# A nanobody against dUTPase, one step at a time

How does a binder cover a surface where charged and greasy side chains lie side by side? Burying nonpolar atoms is usually favorable, but taking water away from a charge is costly unless a partner replaces it. That was the problem posed by this patch of strands and loops on deoxyuridine 5'-triphosphate nucleotidohydrolase (dUTPase) from Actinomycetota. Every structure and binding outcome here was predicted by computer, and none was measured.

The target was this sequence: MPVDHADIPPHGENPTPAPEESSLRIRRQGPVPLPQRAHPDDAGLDLASAEEVVIPPGGRALVDTGLAVALPAGTVGLVCPRSGLAARHGITVLNGPGIVDAGYRGPVKVALHNTDLSESFALHVGDRIAQLVVVPFLAPRLDEVEDLDETVRAGAGFGSSGGFGAGRASTAADETTEG

The starting binder was this 126-residue nanobody: EVQLVESGGGLVQAGGSLRLFCAASGFTFSSYDMAWLRQAPGKRREWVADINPGGRTNYADSVKDRFTISRDNAKNTVSLQMNSLKPEDTAIYFCARIVFRGVFGGSGYEDLYDYWGQGTQVTVSS

This is the structural model for those sequences.
């Protein structure tokens, strides 16, 4: 099946010359599903609970996913909340995003927080509780300096956050932020 | 006052076995995940195994199938049975109570453990 994704030259970057050979080596313990993307273009792999747990109102729980992963070198795993769980039930990842280092081989666990002040939240084995996003990262050496460079944008006296109620400032900020 | 006291360490020849014990007091033991960690000379502490209140266990790859973590909620103890010991298992072994699990990259970050025992030395000779 032909693909027209990253093979098409993007803005100013060379296209990826070959399909990705990337794979995520994964080990399961117990009857948990393998992570899947809900849609092919989604960044996140669904993580499911390997445990039965009830999170009381305002409470938290550490939930084992039954999975261990071997991330490719130079990448990091981000354990992120699921938007539906957050929006409908007020369940979030307490330390989100959780960090999984490429060398970690232990179980992936998710710290869930129930923000609802009156309703408990029940999890069953197989319920999707978070998502795992694998991304490359930079590990720069720190170069301590006394001053940071000014930027072209800072010449107007604005911070990076943009404008305020004055119309003049808003127009300038709009032009630069969209670049 | 939360206390964790390890015992059962010692000198053993390679291929031998030891069983470590951790006696817990001062908290509702049956409500907490518990872990064993170890620190070899010149190295950072590393996670070895953990066990939740219901008995679900996890193991580091280096000890899987050789070590067994267990707990007795009635006696407030957690144990580590160590079989087929190797010189690489030489370390101080610590019992710890988990506040968070290792979602933070799976290193046994000390920030994820709120109480520690004093440790028990295990030395495996060749």
């Amino acid at each position: 099946m032909p693909v027209d994704h990253a093979d098409i030259p993007p803005h100013g970057e060379n296209p990826t010359p070959a399909p990705e050979e990337s794979s995520l080596r994964i080990r399961r313990q117990g009857p948990v599903p393998l992570p899947q993307r809900a849609h092919p273009d989604d960044a996140g792999l669904d993580l499911a609970s390997a445990e039965e747990v009830v999170i009381p109102p305002g409470g938290r729980a550490l939930v084992d996913t039954g999975l261990a992963v071997a991330l490719p070198a130079g990448t990091v795993g981000l354990v992120c909340p699921r938007s539906g769980l957050a929006a409908r039930h007020g369940i979030t990842v307490l330390n989100g995003p959780g960090i999984v280092d490429a060398g970690y081989r232990g179980p992936v666990k998710v710290a869930l927080h129930n923000t609802d002040l009156s309703e408990s939240f029940a999890l069953h084995v197989g319920d999707r509780i978070a998502q795992l996003v694998v991304v490359p990262f930079l590990a720069p050496r720190l170069d301590e300096v006394e001053d940071l460079d000014e930027t072209v944008r800072a010449g107007a006296g604005f911070g990076s956050s943009g404008g305020f109620g004055a119309g003049r400032a808003s127009t300038a900020a709009d032009e630069t932020t969209e670049g | 006052e939360v206390q964790l006291v390890e015992s059962g360490g010692g000198l053993v020849q390679a291929g031998g076995s030891l069983r470590l014990f951790c006696a817990a007091s001062g908290f509702t033991f049956s409500s907490y995940d518990m872990a064993w960690l170890r620190q070899a000379p010149g190295k950072r502490r590393e996670w070895v195994a953990d066990i939740n209140p219901g008995g679900r266990t996890n193991y580091a790859d280096s000890v899987k199938d050789r070590f067994t973590i267990s707990r007795d909620n009635a006696k407030n103890t957690v144990s580590l049975q160590m079989n087929s010991l190797k010189p690489e298992d030489t370390a101080i072994y610590f019992c710890a109570r988990i506040v968070f699990r290792g979602v933070f990259g799976g290193s046994g970050y000390e920030d994820l453990y709120d109480y520690w025992g004093q440790g028990t030395q295990v030395t495996v000779s060749s």

I'll number residues sequentially along each chain, rather than by an antibody scheme. Each step added mutations to the best design so far, which I'll call the template.

## Position 56 in CDR2 and position 101 in CDR3

We began with Arg56Gly + Arg101Phe. Under these mutations, the predicted affinity moved downward. The binder's Arg56 had formed a salt bridge with target Asp64, hydrogen-bonded to the backbone of target Gln29 and rested against target Glu51, while Arg101 had no consistent partner. The variant could not be placed reliably on the target. Losing Arg56 was a plausible cause, but the pair did not isolate it.

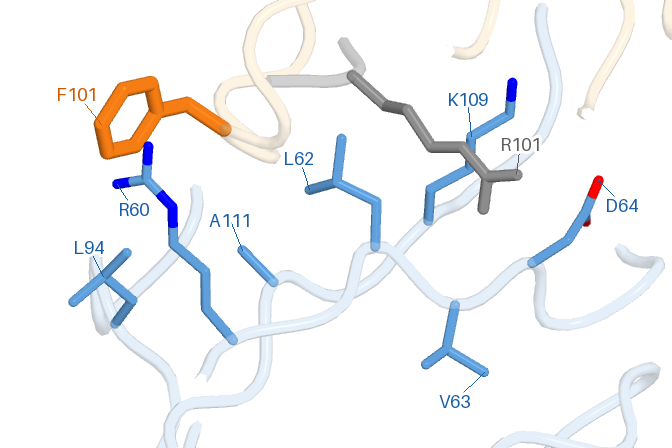
Arg101Phe near target Arg60, Leu62 and Leu94, with the variant laid onto the earlier pose, the old side chain gray, the new one orange and target residues blue. Each close-up shows one of several predicted models, with close polar atoms joined by dashes; only those that persist from model to model count as bonds in the text.

According to the prediction, Arg56Val alone made the binder worse at holding the target. Again the pose was uncertain. A short, nonpolar valine could supply neither the salt bridge nor the side-chain hydrogen bond, and probably lacked the reach to compensate by packing.

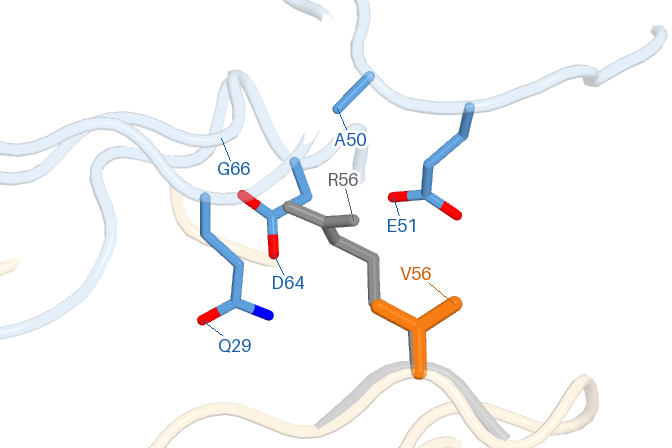
Arg56Val near target Gln29, Glu51 and Asp64, with the variant laid onto the earlier pose.

Arg101Leu was likely an improvement. Where arginine had found no steady partner, leucine settled against target Leu94, although the binder's Phe100 lost its contacts with target Leu94 and Ala111. A nonpolar side chain presumably suited this greasy spot better than a charge did. Leu101 entered the template.

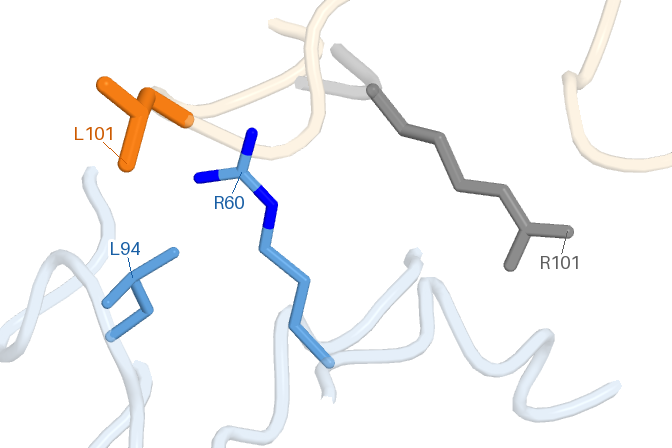
Arg101Leu beside target Arg60 and Leu94, with the old binder laid onto the new pose.

## Around target Lys109

Carrying Asp33Phe in CDR1, the binder was expected to attach less firmly. Asp33 had made a salt bridge with target Lys109. With phenylalanine there was no trustworthy pose to inspect, so the lost charge, the added bulk or both could have been responsible. Asp33 stayed.

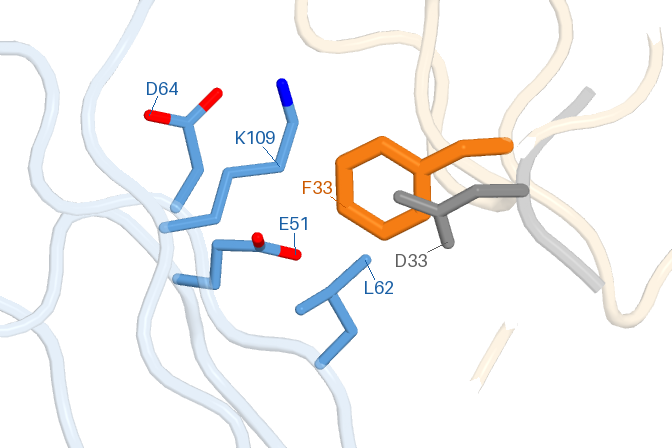
Asp33Phe with target Leu62, Asp64 and Lys109.

Relative to the template, Phe104Leu in CDR3 gave a roughly equivalent binder in the prediction. The phenylalanine had lain against the target's Tyr104 and Lys109, whereas leucine made no lasting contact. This suggested that the ring had been contributing little, and the template was left alone.

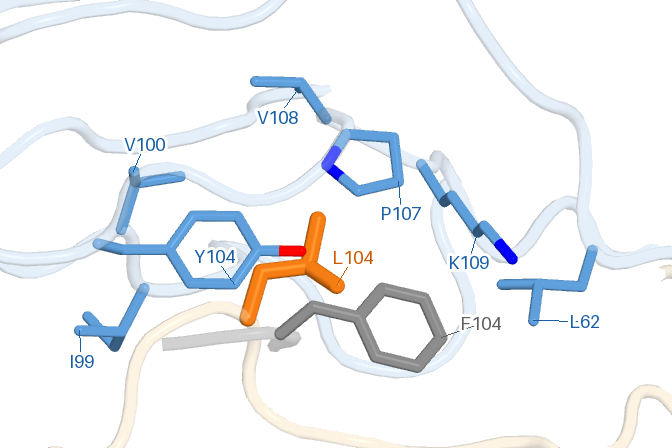
Phe104Leu with target Ile99, Tyr104 and Lys109.

Under Phe104Tyr, the computed affinity moved upward. The ring exchanged its contacts with target Tyr104 and Lys109 for packing against target Ile99. Tyrosine adds only a hydroxyl, which may have favored a different seat for the ring, though no new hydrogen bond appeared at this step. The mutation was carried forward.

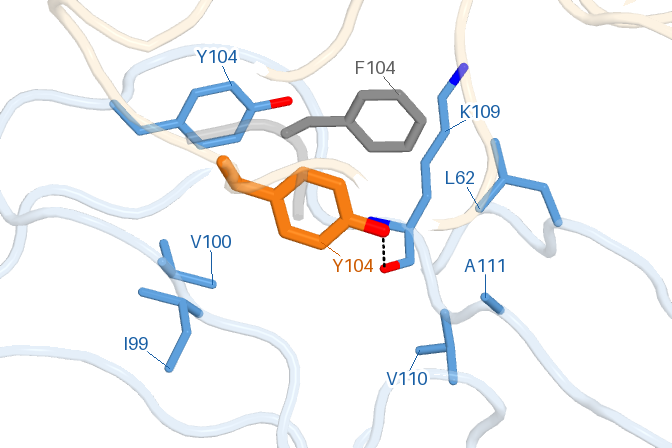
Phe104Tyr with target Ile99, Val100, Tyr104 and Lys109.

## Around target Glu51, Leu62 and Asp64

According to the prediction, Arg56Phe left the binder worse at holding the target. The ring lay against target Ala50 and Asp64, but arginine's salt bridge and hydrogen bond were gone. Elsewhere, binder Asp33 came near the like-charged target Asp64, and binder Tyr109 lost touch with target Tyr104. A new backbone hydrogen bond from binder Tyr59 to target Arg27 apparently did not make up the difference.

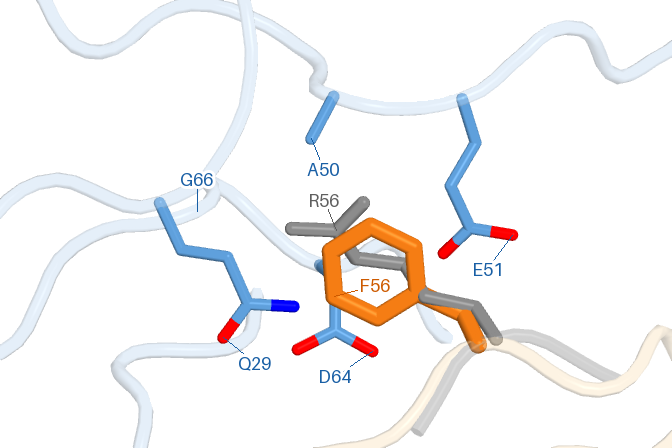
Arg56Phe with target Gln29, Ala50, Glu51 and Asp64.

Asp33Leu was likely a setback. Leucine made nonpolar contact with target Leu62 and Lys109, but gave up the salt bridge to that lysine. With two hydrophobic replacements now faring poorly, the negative charge looked like the valuable feature of Asp33.

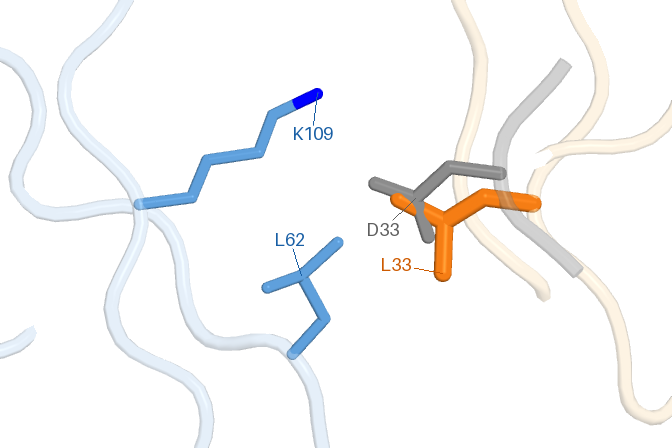
Asp33Leu with target Leu62 and Lys109.

Carrying Arg56Tyr, the binder was predicted to attach less firmly. Tyrosine hydrogen-bonded to target Gln29 and leaned on target Ala50 and Asp64, yet it could not pair with the charge of Asp64. The binder's Asp33 and Asp50 both now sat near that acid, which probably added repulsion. The template kept Arg56.

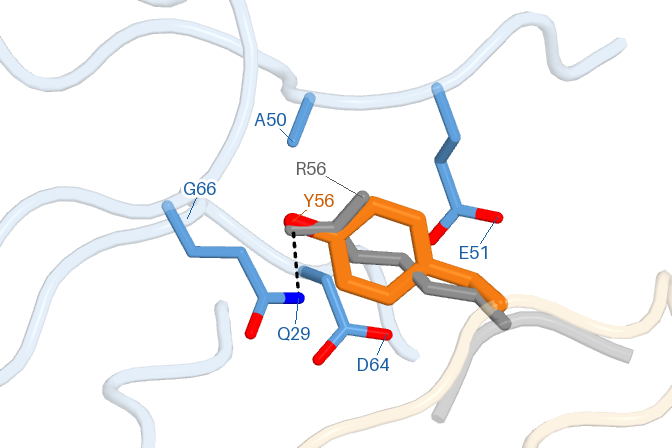
Arg56Tyr with target Gln29, Ala50 and Asp64.

Relative to the template, Asn52Ser + Arg56Phe + Phe100Met gave a better predicted binder, and all three mutations were kept. In CDR2, Ser52 preserved asparagine's hydrogen bond to target Glu51, and Phe56 traded arginine's polar bonds for broad packing across target Gln29, Ala50, Glu51, Asp64 and Gly66. In CDR3, Met100 lay along target Arg60, where phenylalanine had touched target Ala61 and Leu62.

Binder Asp33 also gained contact with target Leu62, and the backbone of binder Gly102 hydrogen-bonded to target Asn95. Against that, binder Asp50 approached target Asp64, and framework Trp47 lost contact with target Gly106. Why did a mutation that had hurt alone fit here? Perhaps the smaller serine made room for the ring, or methionine let CDR3 resettle. No step separated those possibilities.

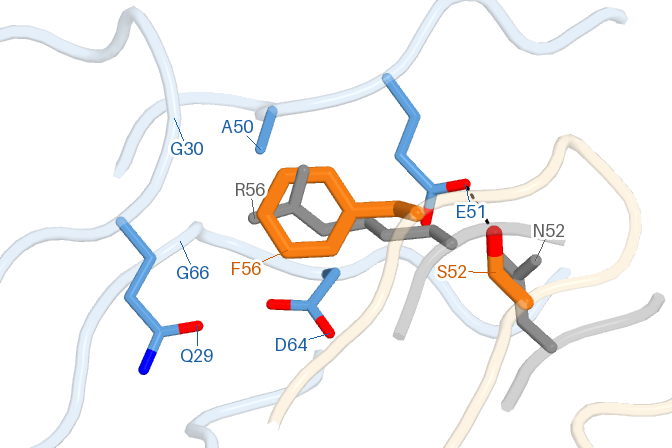
Asn52Ser + Arg56Phe with target Gln29, Ala50, Glu51, Asp64 and Gly66.

## The CDR2 patch and the CDR3 stretch

Under Phe56Arg + Val103Ala, the modelled affinity moved downward. Arginine recovered its bonds to target Gln29 and Asp64, and binder Asp50 no longer crowded that acid. But binder Val103 had touched target Val100, Tyr104 and Val108 and paired backbone to backbone with target Ile99, and alanine held none of these steadily. That loss may have mattered, though so may the loss of the ring.

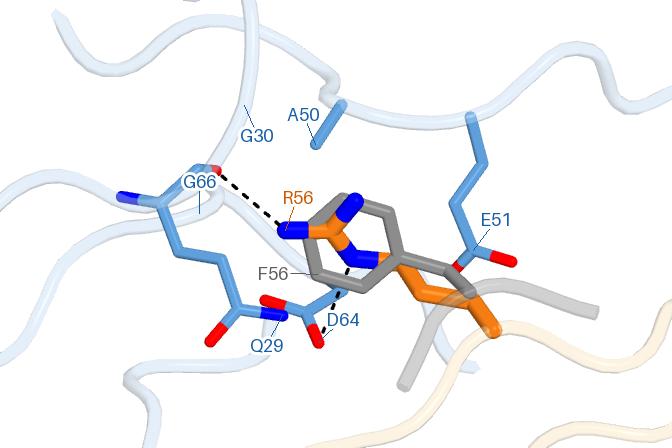
Phe56Arg with target Gln29, Glu51 and Asp64.

According to the prediction, Phe56His + Gly106His weakened the binder's hold. His56 hydrogen-bonded to target Asp64 but, unlike phenylalanine, did not cover target Gln29 or Gly66. His106 retained glycine's backbone hydrogen bond to target Asp101, while neighboring Gly105 lost its backbone pairing with target Ile99. Either site could have carried the cost.

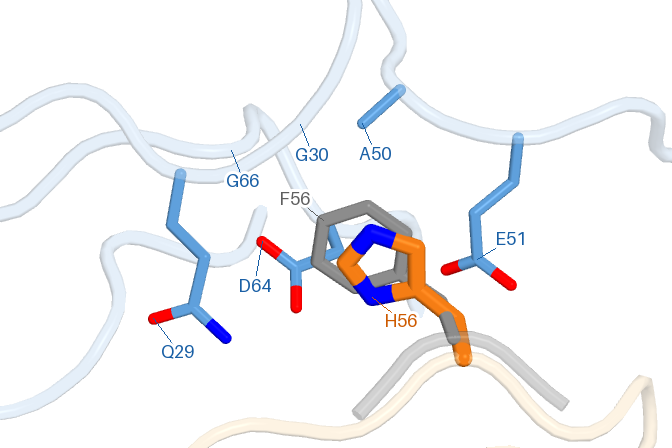
Phe56His with target Ala50, Glu51 and Asp64.

Leu101Arg, a lone reversion, was likely a setback. Leucine had nestled against target Leu94 and Asn95, whereas arginine only grazed target Leu94 and the like-charged Arg60. The binder's Asp33, Phe56 and Val103 also shed some packing. Swaps in both directions now favored leucine here.

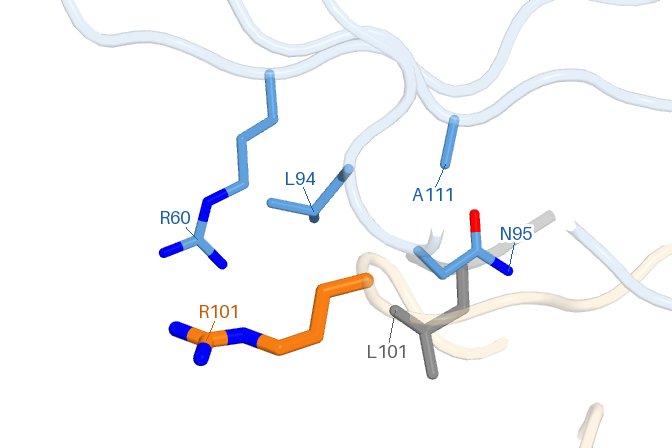
Leu101Arg with target Arg60, Leu94 and Asn95.

Carrying Phe56Arg + Ile98Thr + Met100Pro, the binder was expected to attach far less firmly. Arg56 regained its polar bonds, and position 98 made only glancing contact before and after. Pro100 gave up methionine's contact with target Arg60 and merely brushed target Leu62 and Ala111. Binder Gly102 lost its bond to target Asn95, and binder Asp33 its contact with target Leu62. Proline restricts the backbone and may have distorted CDR3, but it was never tested alone. The template was unchanged.

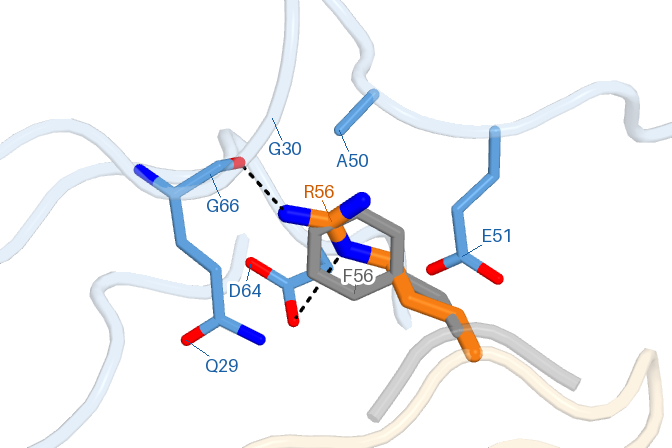
Phe56Arg with target Gln29, Ala50, Glu51 and Asp64.

## The acids at target positions 101 and 64

Relative to the template, Gly105Arg + Gly106Ala gave a far better predicted binder, which became the new template. Gly105 had paired with the backbone of target Ile99, and Arg105 instead formed a salt bridge with target Asp101. Ala106 kept the backbone hydrogen bond to that aspartate and added packing against it and target Gly103.

The binder's Tyr104 also gained contacts with target Val79, Gly98 and Ile99, while its Val103 let go of target Val100 and Tyr104. The new charge pair, the repacked ring and a stiffer loop with fewer glycines could all have helped, so the credit went to the two mutations jointly.

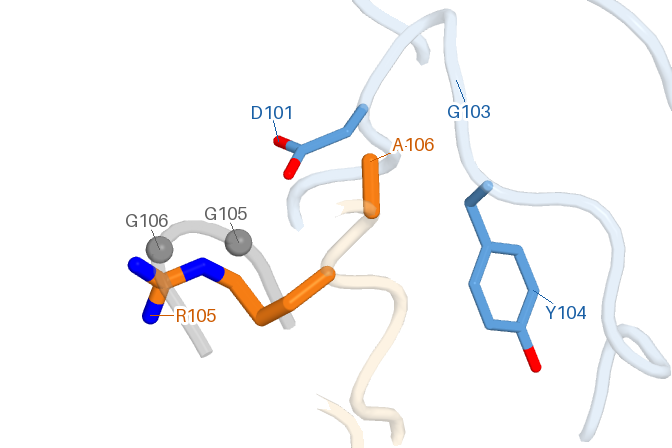
Gly105Arg + Gly106Ala with target Asp101, Gly103 and Tyr104, with the old binder laid onto the new pose.

Under Phe56Val + Ser107Gln, the predicted affinity moved downward, and neither mutation was kept. Valine touched target Glu51 and Asp64 but no longer reached Gln29, Ala50 or Gly66. Binder position 107 had no stable contact with either side chain. The smaller footprint at 56 was thus the likelier cause, in line with the earlier valine result.

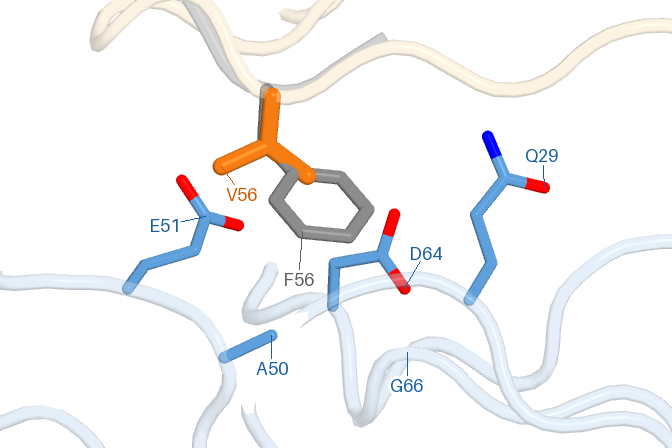
Phe56Val with target Gln29, Ala50, Glu51, Asp64 and Gly66.

## The whole interface

The best design carried Asn52Ser + Arg56Phe + Phe100Met + Arg101Leu + Phe104Tyr + Gly105Arg + Gly106Ala. It was predicted to bind far better than the starting nanobody, with a confidently modelled interface.

Its sequence was: EVQLVESGGGLVQAGGSLRLFCAASGFTFSSYDMAWLRQAPGKRREWVADISPGGFTNYADSVKDRFTISRDNAKNTVSLQMNSLKPEDTAIYFCARIVMLGVYRASGYEDLYDYWGQGTQVTVSS

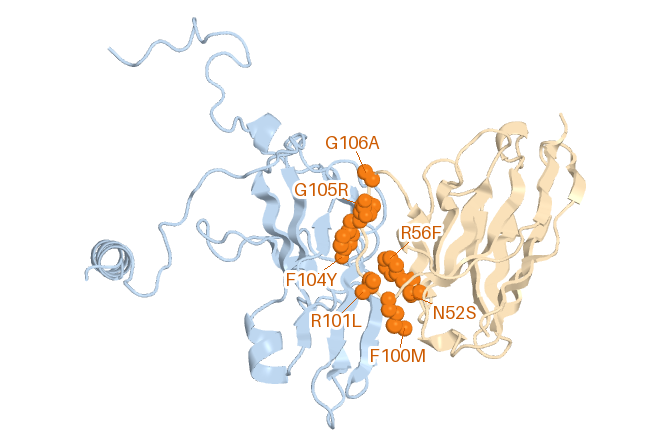
The whole final complex, with the target pale blue, the binder pale orange and side chains that differ from the start as orange spheres.

So what did this target want? In CDR3, the predictions favored leucine at 101 against target Leu94, and arginine with alanine at 105 and 106 against target Asp101. They favored tyrosine at 104, which ended up among target Val79, Ile99, Val100 and Val108, hydrogen-bonded to the backbones of target Asp101 and Lys109.

At binder position 56 they favored a large side chain suited to its context: arginine in the original surroundings, or phenylalanine together with Ser52 and Met100. At 33 they favored an acid facing target Lys109. Binder Asp50 shared that lysine, while Trp47, Thr57, Asn58 and Asp61 met target Pro107, Gln29, Asp64 and Arg27, respectively, although none of these positions was varied.

The predictions argued against small residues at 56, hydrophobic ones at 33 and arginine at 101. Less certainly, since each came with other mutations, they also disfavored proline at 100, alanine at 103 and histidine at 56 or 106.